The target is a tautomerase cis-CaaD-like domain-containing protein from Zymoseptoria.

Target sequence: MPIWKISHSSTVFTDPSEKASLAREITDWYVNTAKLPDYYVNVTFYKLPVEDFYTAGTSNADKVLIEIIHIARHQDPNNKARSKGMMDTFDGILRPYTLDRGLKLEYNIIDAPAWLWRINGIDPPESFGEGEEEKAEISRKRLAELELGVGGK

Starting minibinder sequence: MTLDDVEAMFFALYKSGRLSDPKAVAELASAVIEVFTENYDSLSARDKNFFKKLEENPEDAATLLSRFFA

Structure prediction before any mutation:
């Protein structure tokens, strides 16, 4: 499960279509390349007034700061070079929205344990984990129940 | 050849748009199988599950490799 928390200065991403386009591109990468279900992918934008966003003790008018949480996948902490391919890919996704516009960009990835994870009250499958196919079916079924308006009132 | 080497091969194919090339994917799948066979006793349960799926489902190799490395 990727969770992207995109903090940005209030002067950045003023056109909502830019946020929608970036969220779509992030989602499409996880779905088409990492082969994750689309409902795993969460992209949230946090618009910060300049007075609430600082680097080196100075307020930011032109920065994007992203925290990415990965839960269904794990990187080897003893071999940081192995993550280079993914980081270069994320750089490519993010550049048109950030660096290529003269904005500052910083991001990191947090690897979170899969056993501390719930989606719609269900214990979701870990990639290649025990019972992955069975858990995936349970998860899809629960989402379908919620979309039929069970959660309405 | 190491797990790092086969991961680099995956991303080289991805970057060059060759994950749709059956020959390139088969070549990568063969390299992965060789590395995992040589290091089987040190694989996690998850890695063993991936390895079994890759061996048993060669027609799904592109998808399985993408799920594992991407």
């Amino acid at each position: 499960m990727p969770i992207w928390k995109i903090s940005h200065s209030s002067t950045v991403f003023t056109d909502p279509s830019e946020k929608a386009s970036l969220a779509r591109e992030i989602t499409d990468w996880y779905v088409n390349t990492a082969k994750l279900p689309d409902y795993y992918v969460n992209v949230t934008f946090y618009k910060l007034p300049v007075e609430d966003f600082y680097t080196a003790g100075t307020s930011n008018a032109d920065k994007v700061l992203i925290e990415i949480i990965h839960i269904a996948r794990h990187q080897d902490p003893n071999n940081k070079a192995r993550s280079k391919g993914m980081m270069d890919t994320f750089d490519g996704i993010l550049r048109p929205y950030t660096l290529d516009r003269g904005l500052k960009l910083e991001y990191n990835i947090i690897d979170a344990p899969a056993w501390l994870w719930r989606i719609n009250g269900i214990d979701p499958p870990e990639s290649f984990g025990e019972g992955e196919e069975e858990k995936a079916e349970i998860s899809r079924k629960r989402l379908a129940e919620l979309e039929l308006g069970v959660g309405g009132k | 050849m190491t797990l790092d080497d086969v991961e680099a091969m995956f991303f080289a194919l991805y970057k060059s748009g060759r994950l749709s090339d059956p020959k390139a994917v088969a070549e990568l799948a063969s390299a992965v199988i060789e590395v995992f066979t040589e290091n089987y006793d040190s694989l996690s349960a998850r890695d063993k599950n991936f390895f079994k799926k890759l061996e048993e489902n060669p027609e799904d190799a592109a998808t399985l490799l993408s799920r594992f490395f991407a």

All structures and effects on binding described here are computed predictions, not laboratory measurements.

## Leu3Asp and Phe11Trp

Replacing Leu3 with Asp and Phe11 with Trp, both in the binder's first helix, gives a much better predicted binder. Phe11 rests against the target's Gly85 and Met86, and the larger Trp keeps those contacts while reaching target Trp29. Asp3 grazes target Asn79, whereas Leu3 has no steady partner.

Glycine leaves room on a helix surface that a broad ring could fill, though this pair of replacements cannot show which deserves the credit. Both carry forward, and the mutant becomes the reference, the best design so far.

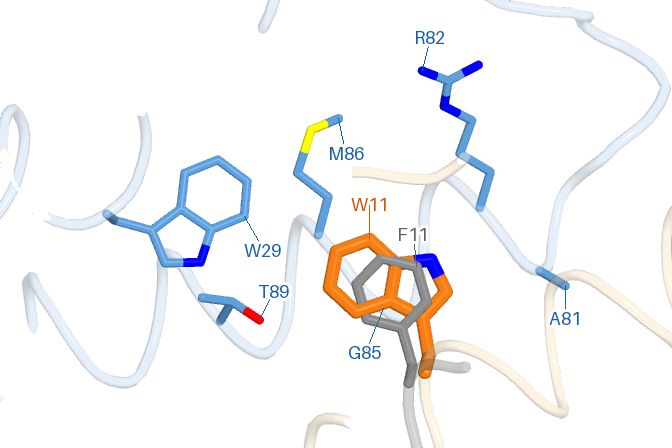
Phe11Trp, with the old side chain in gray, the new one in orange and target residues, including Trp29, Gly85 and Met86, in blue. Only one of the repeated predictions is pictured each time, with dashes for its possible hydrogen bonds; the text goes by what most predictions agree on, which may be fewer bonds.

## Tyr14Asp and Arg46Gln

With Tyr14Asp in helix 1 and Arg46Gln in helix 3, computed binding goes down sharply. Tyr14 hydrogen bonds to the target's Trp29 and lies against its Thr33 and Thr89, and the short Asp keeps none of this. Gln46 trades the arginine's packing against target His74 and Phe128 for more backbone hydrogen bonding. The missing tyrosine is a plausible cause, but its effect is not isolated.

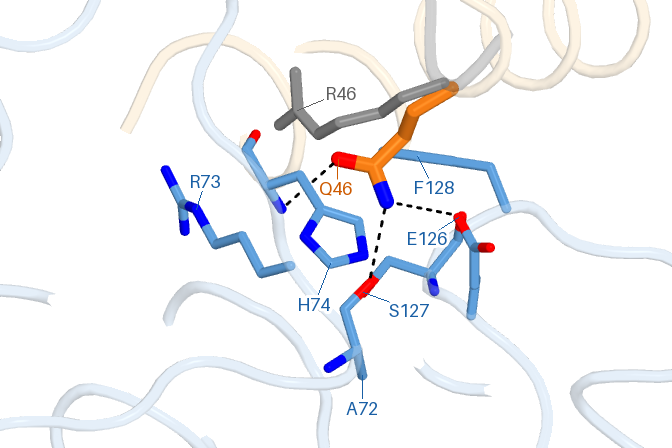
Arg46Gln near target Ala72, His74, Ser127 and Phe128, with the old binder laid onto the new pose.

## Phe50Leu

Phe50Leu, in helix 3, makes a poorer predicted binder than the reference. Both side chains touch target Phe128, but leucine probably matches that ring less well than another aromatic does. Contacts also disappear elsewhere, including the hydrogen bond from binder Arg46 to the backbone of target Ser127.

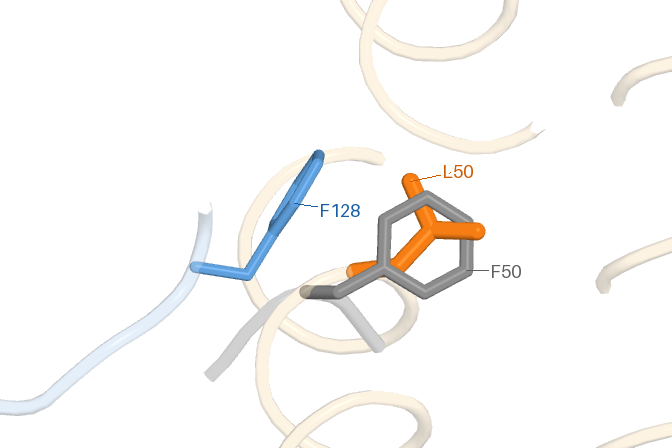
Phe50Leu beside target Phe128.

## Asp4Tyr and Trp11Val

When helix 1 carries Asp4Tyr and Trp11Val, the modelled interaction gets much weaker. In the reference, Asp4 touches target Asn79, and Trp11 covers target Trp29, Gly85 and Met86. The mutant cannot be placed reliably on the target, so its contacts are unknown. Valine may be too small for the patch, although Tyr4 could also contribute.

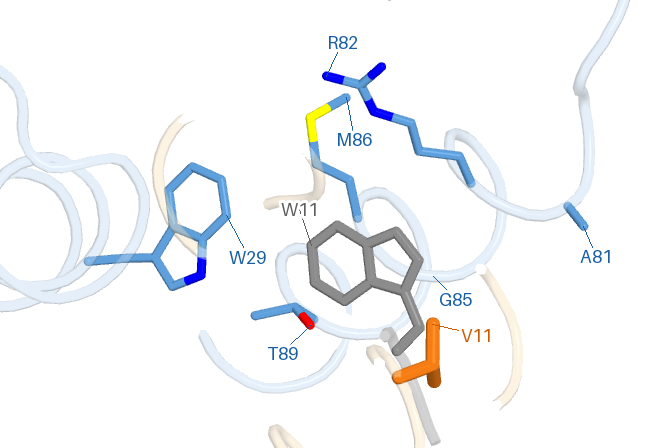
Trp11Val with target Trp29, Gly85 and Met86.

## Glu7Ser

The Glu7Ser mutant, also in helix 1, is expected to be a stronger binder. Serine gives up the glutamate's salt bridge to target Arg82, yet still touches that residue, keeps a hydrogen bond to target Asn79 and adds contact with target Ala81.

Nearby, binder Asp3 gains a backbone hydrogen bond to Asn79 and binder Asp4 meets Ala81, so a smaller side chain may let this end of the helix settle better. Some contacts are lost, such as binder Trp11 with target Trp29. This mutant becomes the new reference.

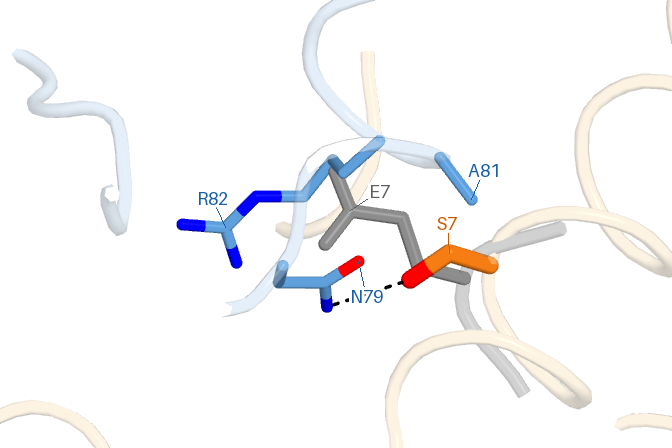
Glu7Ser next to target Asn79, Ala81 and Arg82.

## Met9Leu

Met9Leu leaves computed binding about the same. Neither side chain makes a lasting contact with the target from this helix 1 position, so the swap presumably matters little to the interface. The reference keeps Met9.

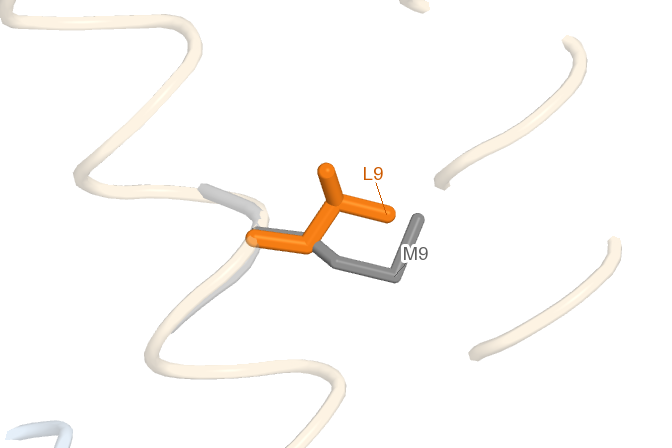
Met9Leu, with no target residue close enough to draw.

## Arg67Leu

In helix 4, Arg67Leu weakens the modelled interaction. Leucine preserves the contacts with target Lys35 and Phe128 and the backbone hydrogen bond to target Arg73, and even reaches target Ser127. It cannot, however, form the arginine's salt bridge to target Glu132, which is the likely cost. The bridge from binder Lys15 to target Asp88 also goes.

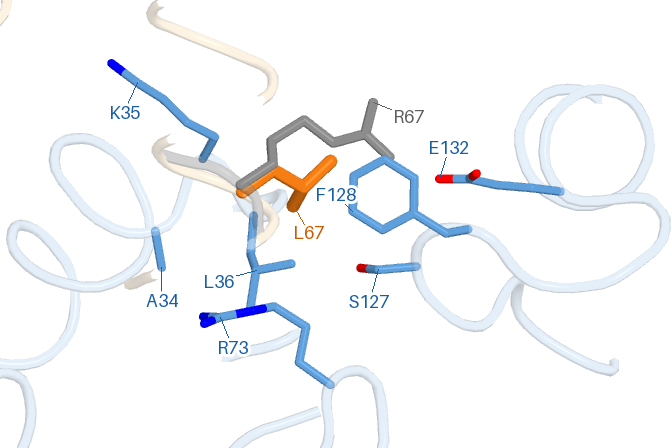
Arg67Leu among target Lys35, Arg73, Ser127, Phe128 and Glu132.

## Leu64Val

The Leu64Val mutant is predicted to bind about as well as the reference. Leu64 leans on target Phe128 from helix 4, while the shorter valine only skims it. That contact seems to contribute little, and the replacement is not kept.

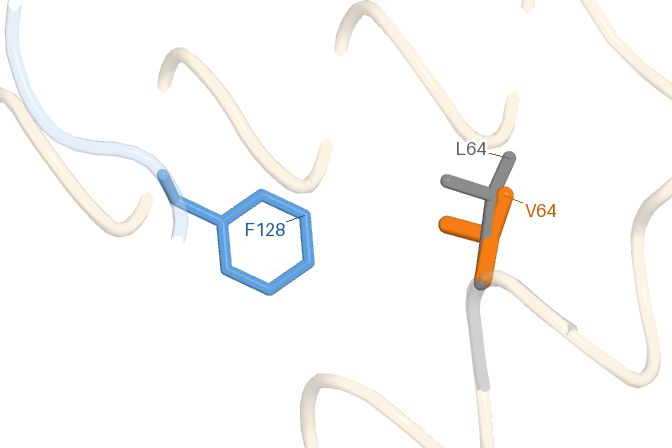
Leu64Val beside target Phe128.

## Trp11Lys

Trp11Lys sends computed binding far down. The tryptophan covers target Gly85 and Met86 and hydrogen bonds to the backbone of target Arg82. Lysine instead forms a salt bridge with target Asp88, while sitting near the like charge of target Lys84. An ion pair is apparently a poor substitute for a broad ring on this helix surface.

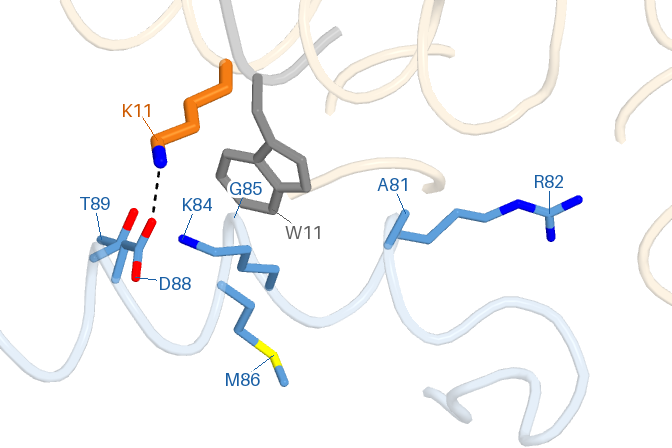
Trp11Lys near target Lys84, Gly85, Met86 and Asp88.

## Arg67Ile

Arg67Ile yields a poorer predicted binder. Like leucine, isoleucine holds on to the target's Lys35, Phe128 and Arg73 but loses the salt bridge to its Glu132. Two hydrophobic replacements with the same result suggest that the arginine's charge matters.

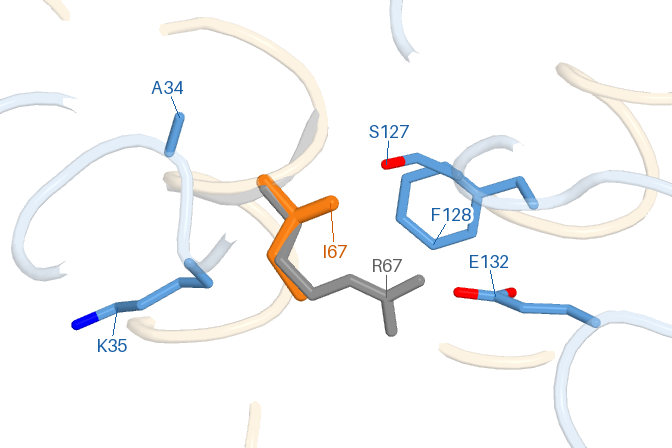
Arg67Ile with target Lys35, Phe128 and Glu132.

## Phe50Arg

With Phe50Arg, the design is expected to be a much weaker binder. Arginine still touches target Phe128, but it brings a positive charge close to target Arg82. Repulsion at a site that suits a nonpolar ring probably outweighs the new backbone hydrogen bonds from binder Phe68 and Phe69 to that same Arg82.

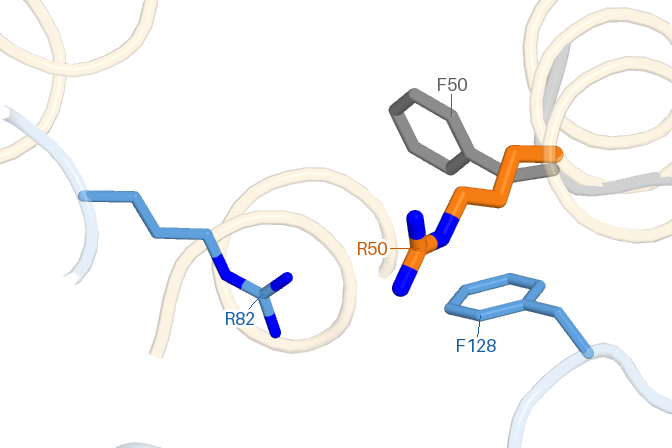
Phe50Arg near target Arg82 and Phe128.

## Ser66Thr

After Ser66Thr in helix 4, the modelled interaction gets weaker. Serine sits against target Lys35, whereas threonine meets target Thr33. Binder Tyr14 and Ala70 both lose their own contact with Thr33, and Ala70 also leaves target Trp29. Even one extra methyl group appears to crowd the neighbours.

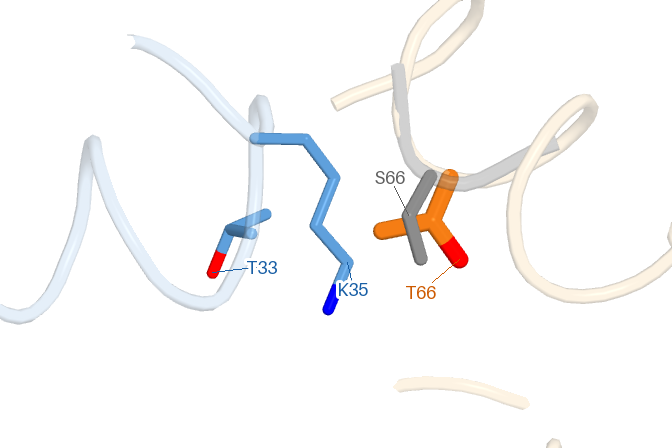
Ser66Thr beside target Thr33 and Lys35.

## Tyr14Trp and Phe50Asp

Combining Tyr14Trp and Phe50Asp produces a far poorer predicted binder, and its position on the target shifts. Trp14 touches the target's Trp29, Thr33 and Thr89, but hydrogen bonds to Thr33 where tyrosine bonds to Trp29. Asp50 scarcely reaches target Phe128, the phenylalanine's partner. A charge at position 50 may again be costly, though the bulkier ring at 14 could share the blame.

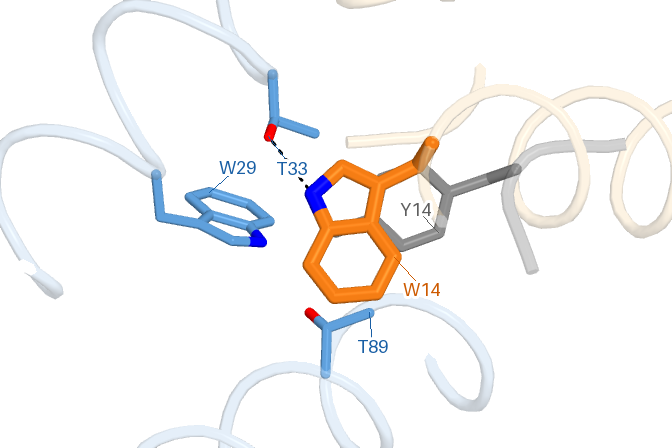
Tyr14Trp with target Trp29, Thr33 and Thr89.

## Ser66Trp

Ser66Trp lowers computed binding a great deal. Tryptophan spans target Thr33 as well as the serine's partner Lys35, but neighbouring binder Arg67 loses its backbone hydrogen bond to target Arg73. Taken with threonine, this suggests a tight spot where the penalty grows with size.

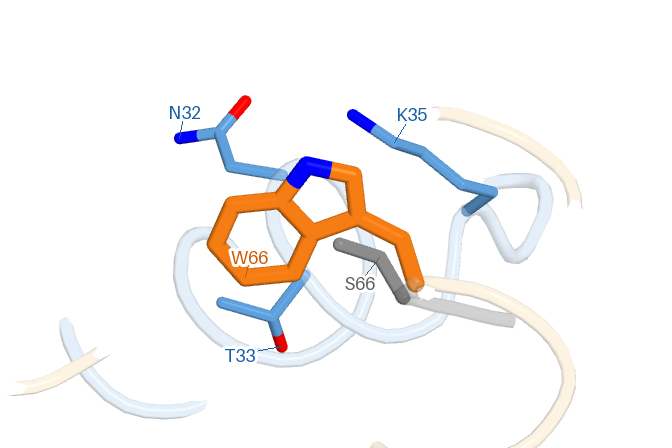
Ser66Trp next to target Asn32, Thr33 and Lys35.

## Phe50Ala

The Phe50Ala mutant is expected to be a weaker binder. Alanine remains in contact with target Phe128, presumably over less surface than the ring. Like leucine, it costs less than arginine, which suggests that this position tolerates shrinking better than it tolerates charge.

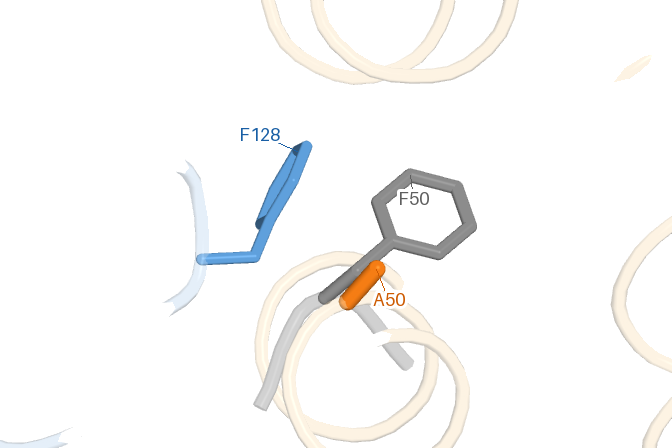
Phe50Ala beside target Phe128.

## Lys15Leu and Asn49Phe

Together, Lys15Leu in helix 1 and Asn49Phe in helix 3 make the modelled interaction weaker. Leu15 loses the lysine's salt bridge to target Asp88. Phe49 still touches target Phe128 but cannot make the asparagine's hydrogen bond to its backbone. Either lost polar link could explain the decline.

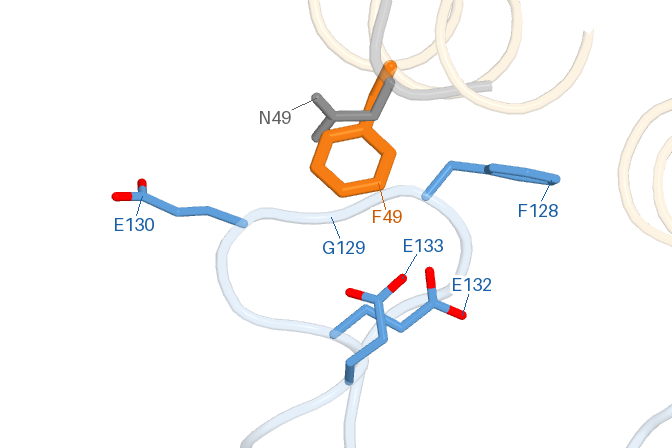
Asn49Phe near target Phe128, Gly129 and Glu133.

## Lys15Arg and Arg46Ser

Pairing Lys15Arg with Arg46Ser leaves predicted binding essentially unchanged, and the reference stays. Arg15 does not maintain the bridge to target Asp88. Ser46 keeps contact with target Phe128 but drops the arginine's contact with target Gly129 and its salt bridge to target Glu126. Neither bridge seems essential, perhaps because water competes for these charges.

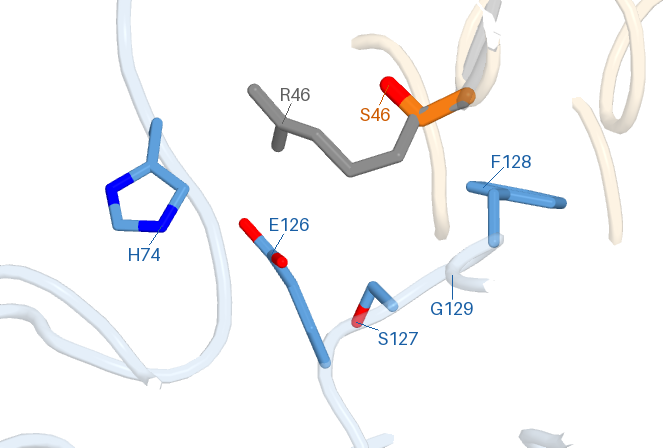
Arg46Ser with target Glu126, Phe128 and Gly129.

## Asp3Gln and Arg46Ser

With Asp3Gln and Arg46Ser, computed binding holds roughly level, and neither is carried forward. Gln3 removes a negative charge near target Asp76 but loses the backbone hydrogen bond to target Asn79, effects that may offset each other. Of the arginine's target partners, Ser46 again retains only Phe128.

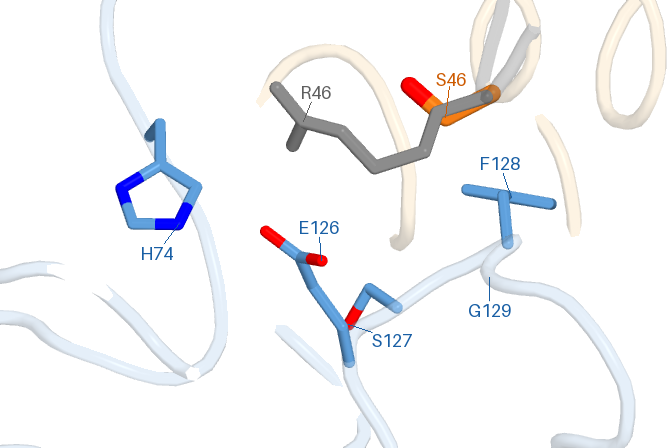
Arg46Ser near target His74, Glu126 and Phe128.

## The overall best design

The best design carries Leu3Asp, Glu7Ser and Phe11Trp. It is a much better predicted binder than the start, and its interface is modelled with confidence.

Final sequence: MTDDDVSAMFWALYKSGRLSDPKAVAELASAVIEVFTENYDSLSARDKNFFKKLEENPEDAATLLSRFFA

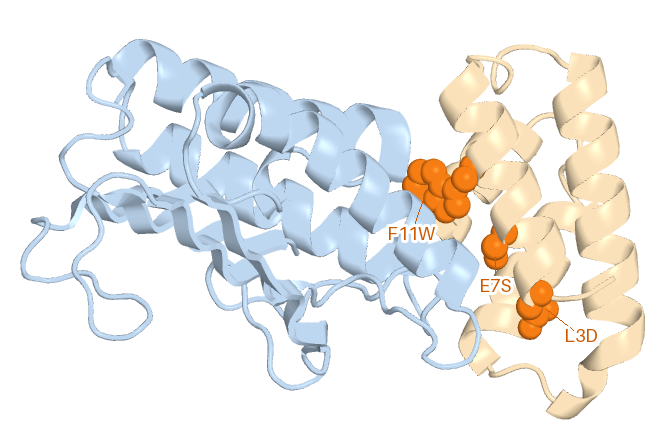
The final complex, with the target in pale blue, the binder in pale orange and the side chains that differ from the start as orange spheres.

## What this target wants

Along the binder's first helix, the predictions favor a large aromatic at position 11 over target Gly85 and Met86, and a small polar serine at 7 beside target Asn79 and Ala81. Tyr14, bonded to target Trp29, looks worth keeping, although it is only ever replaced alongside another residue.

On helices 3 and 4, they favor Phe50 against target Phe128, a small Ser66 by target Lys35, and a positive Arg67 that reaches target Glu132. The hydrogen bond from binder Asn49 to the target backbone may also help. Binder positions 3, 9, 15, 46 and 64 appear more forgiving.

The changes to avoid, by these predictions, are a charge or a smaller side chain at 11 or 50, extra bulk at 66, and a purely hydrophobic side chain at 67.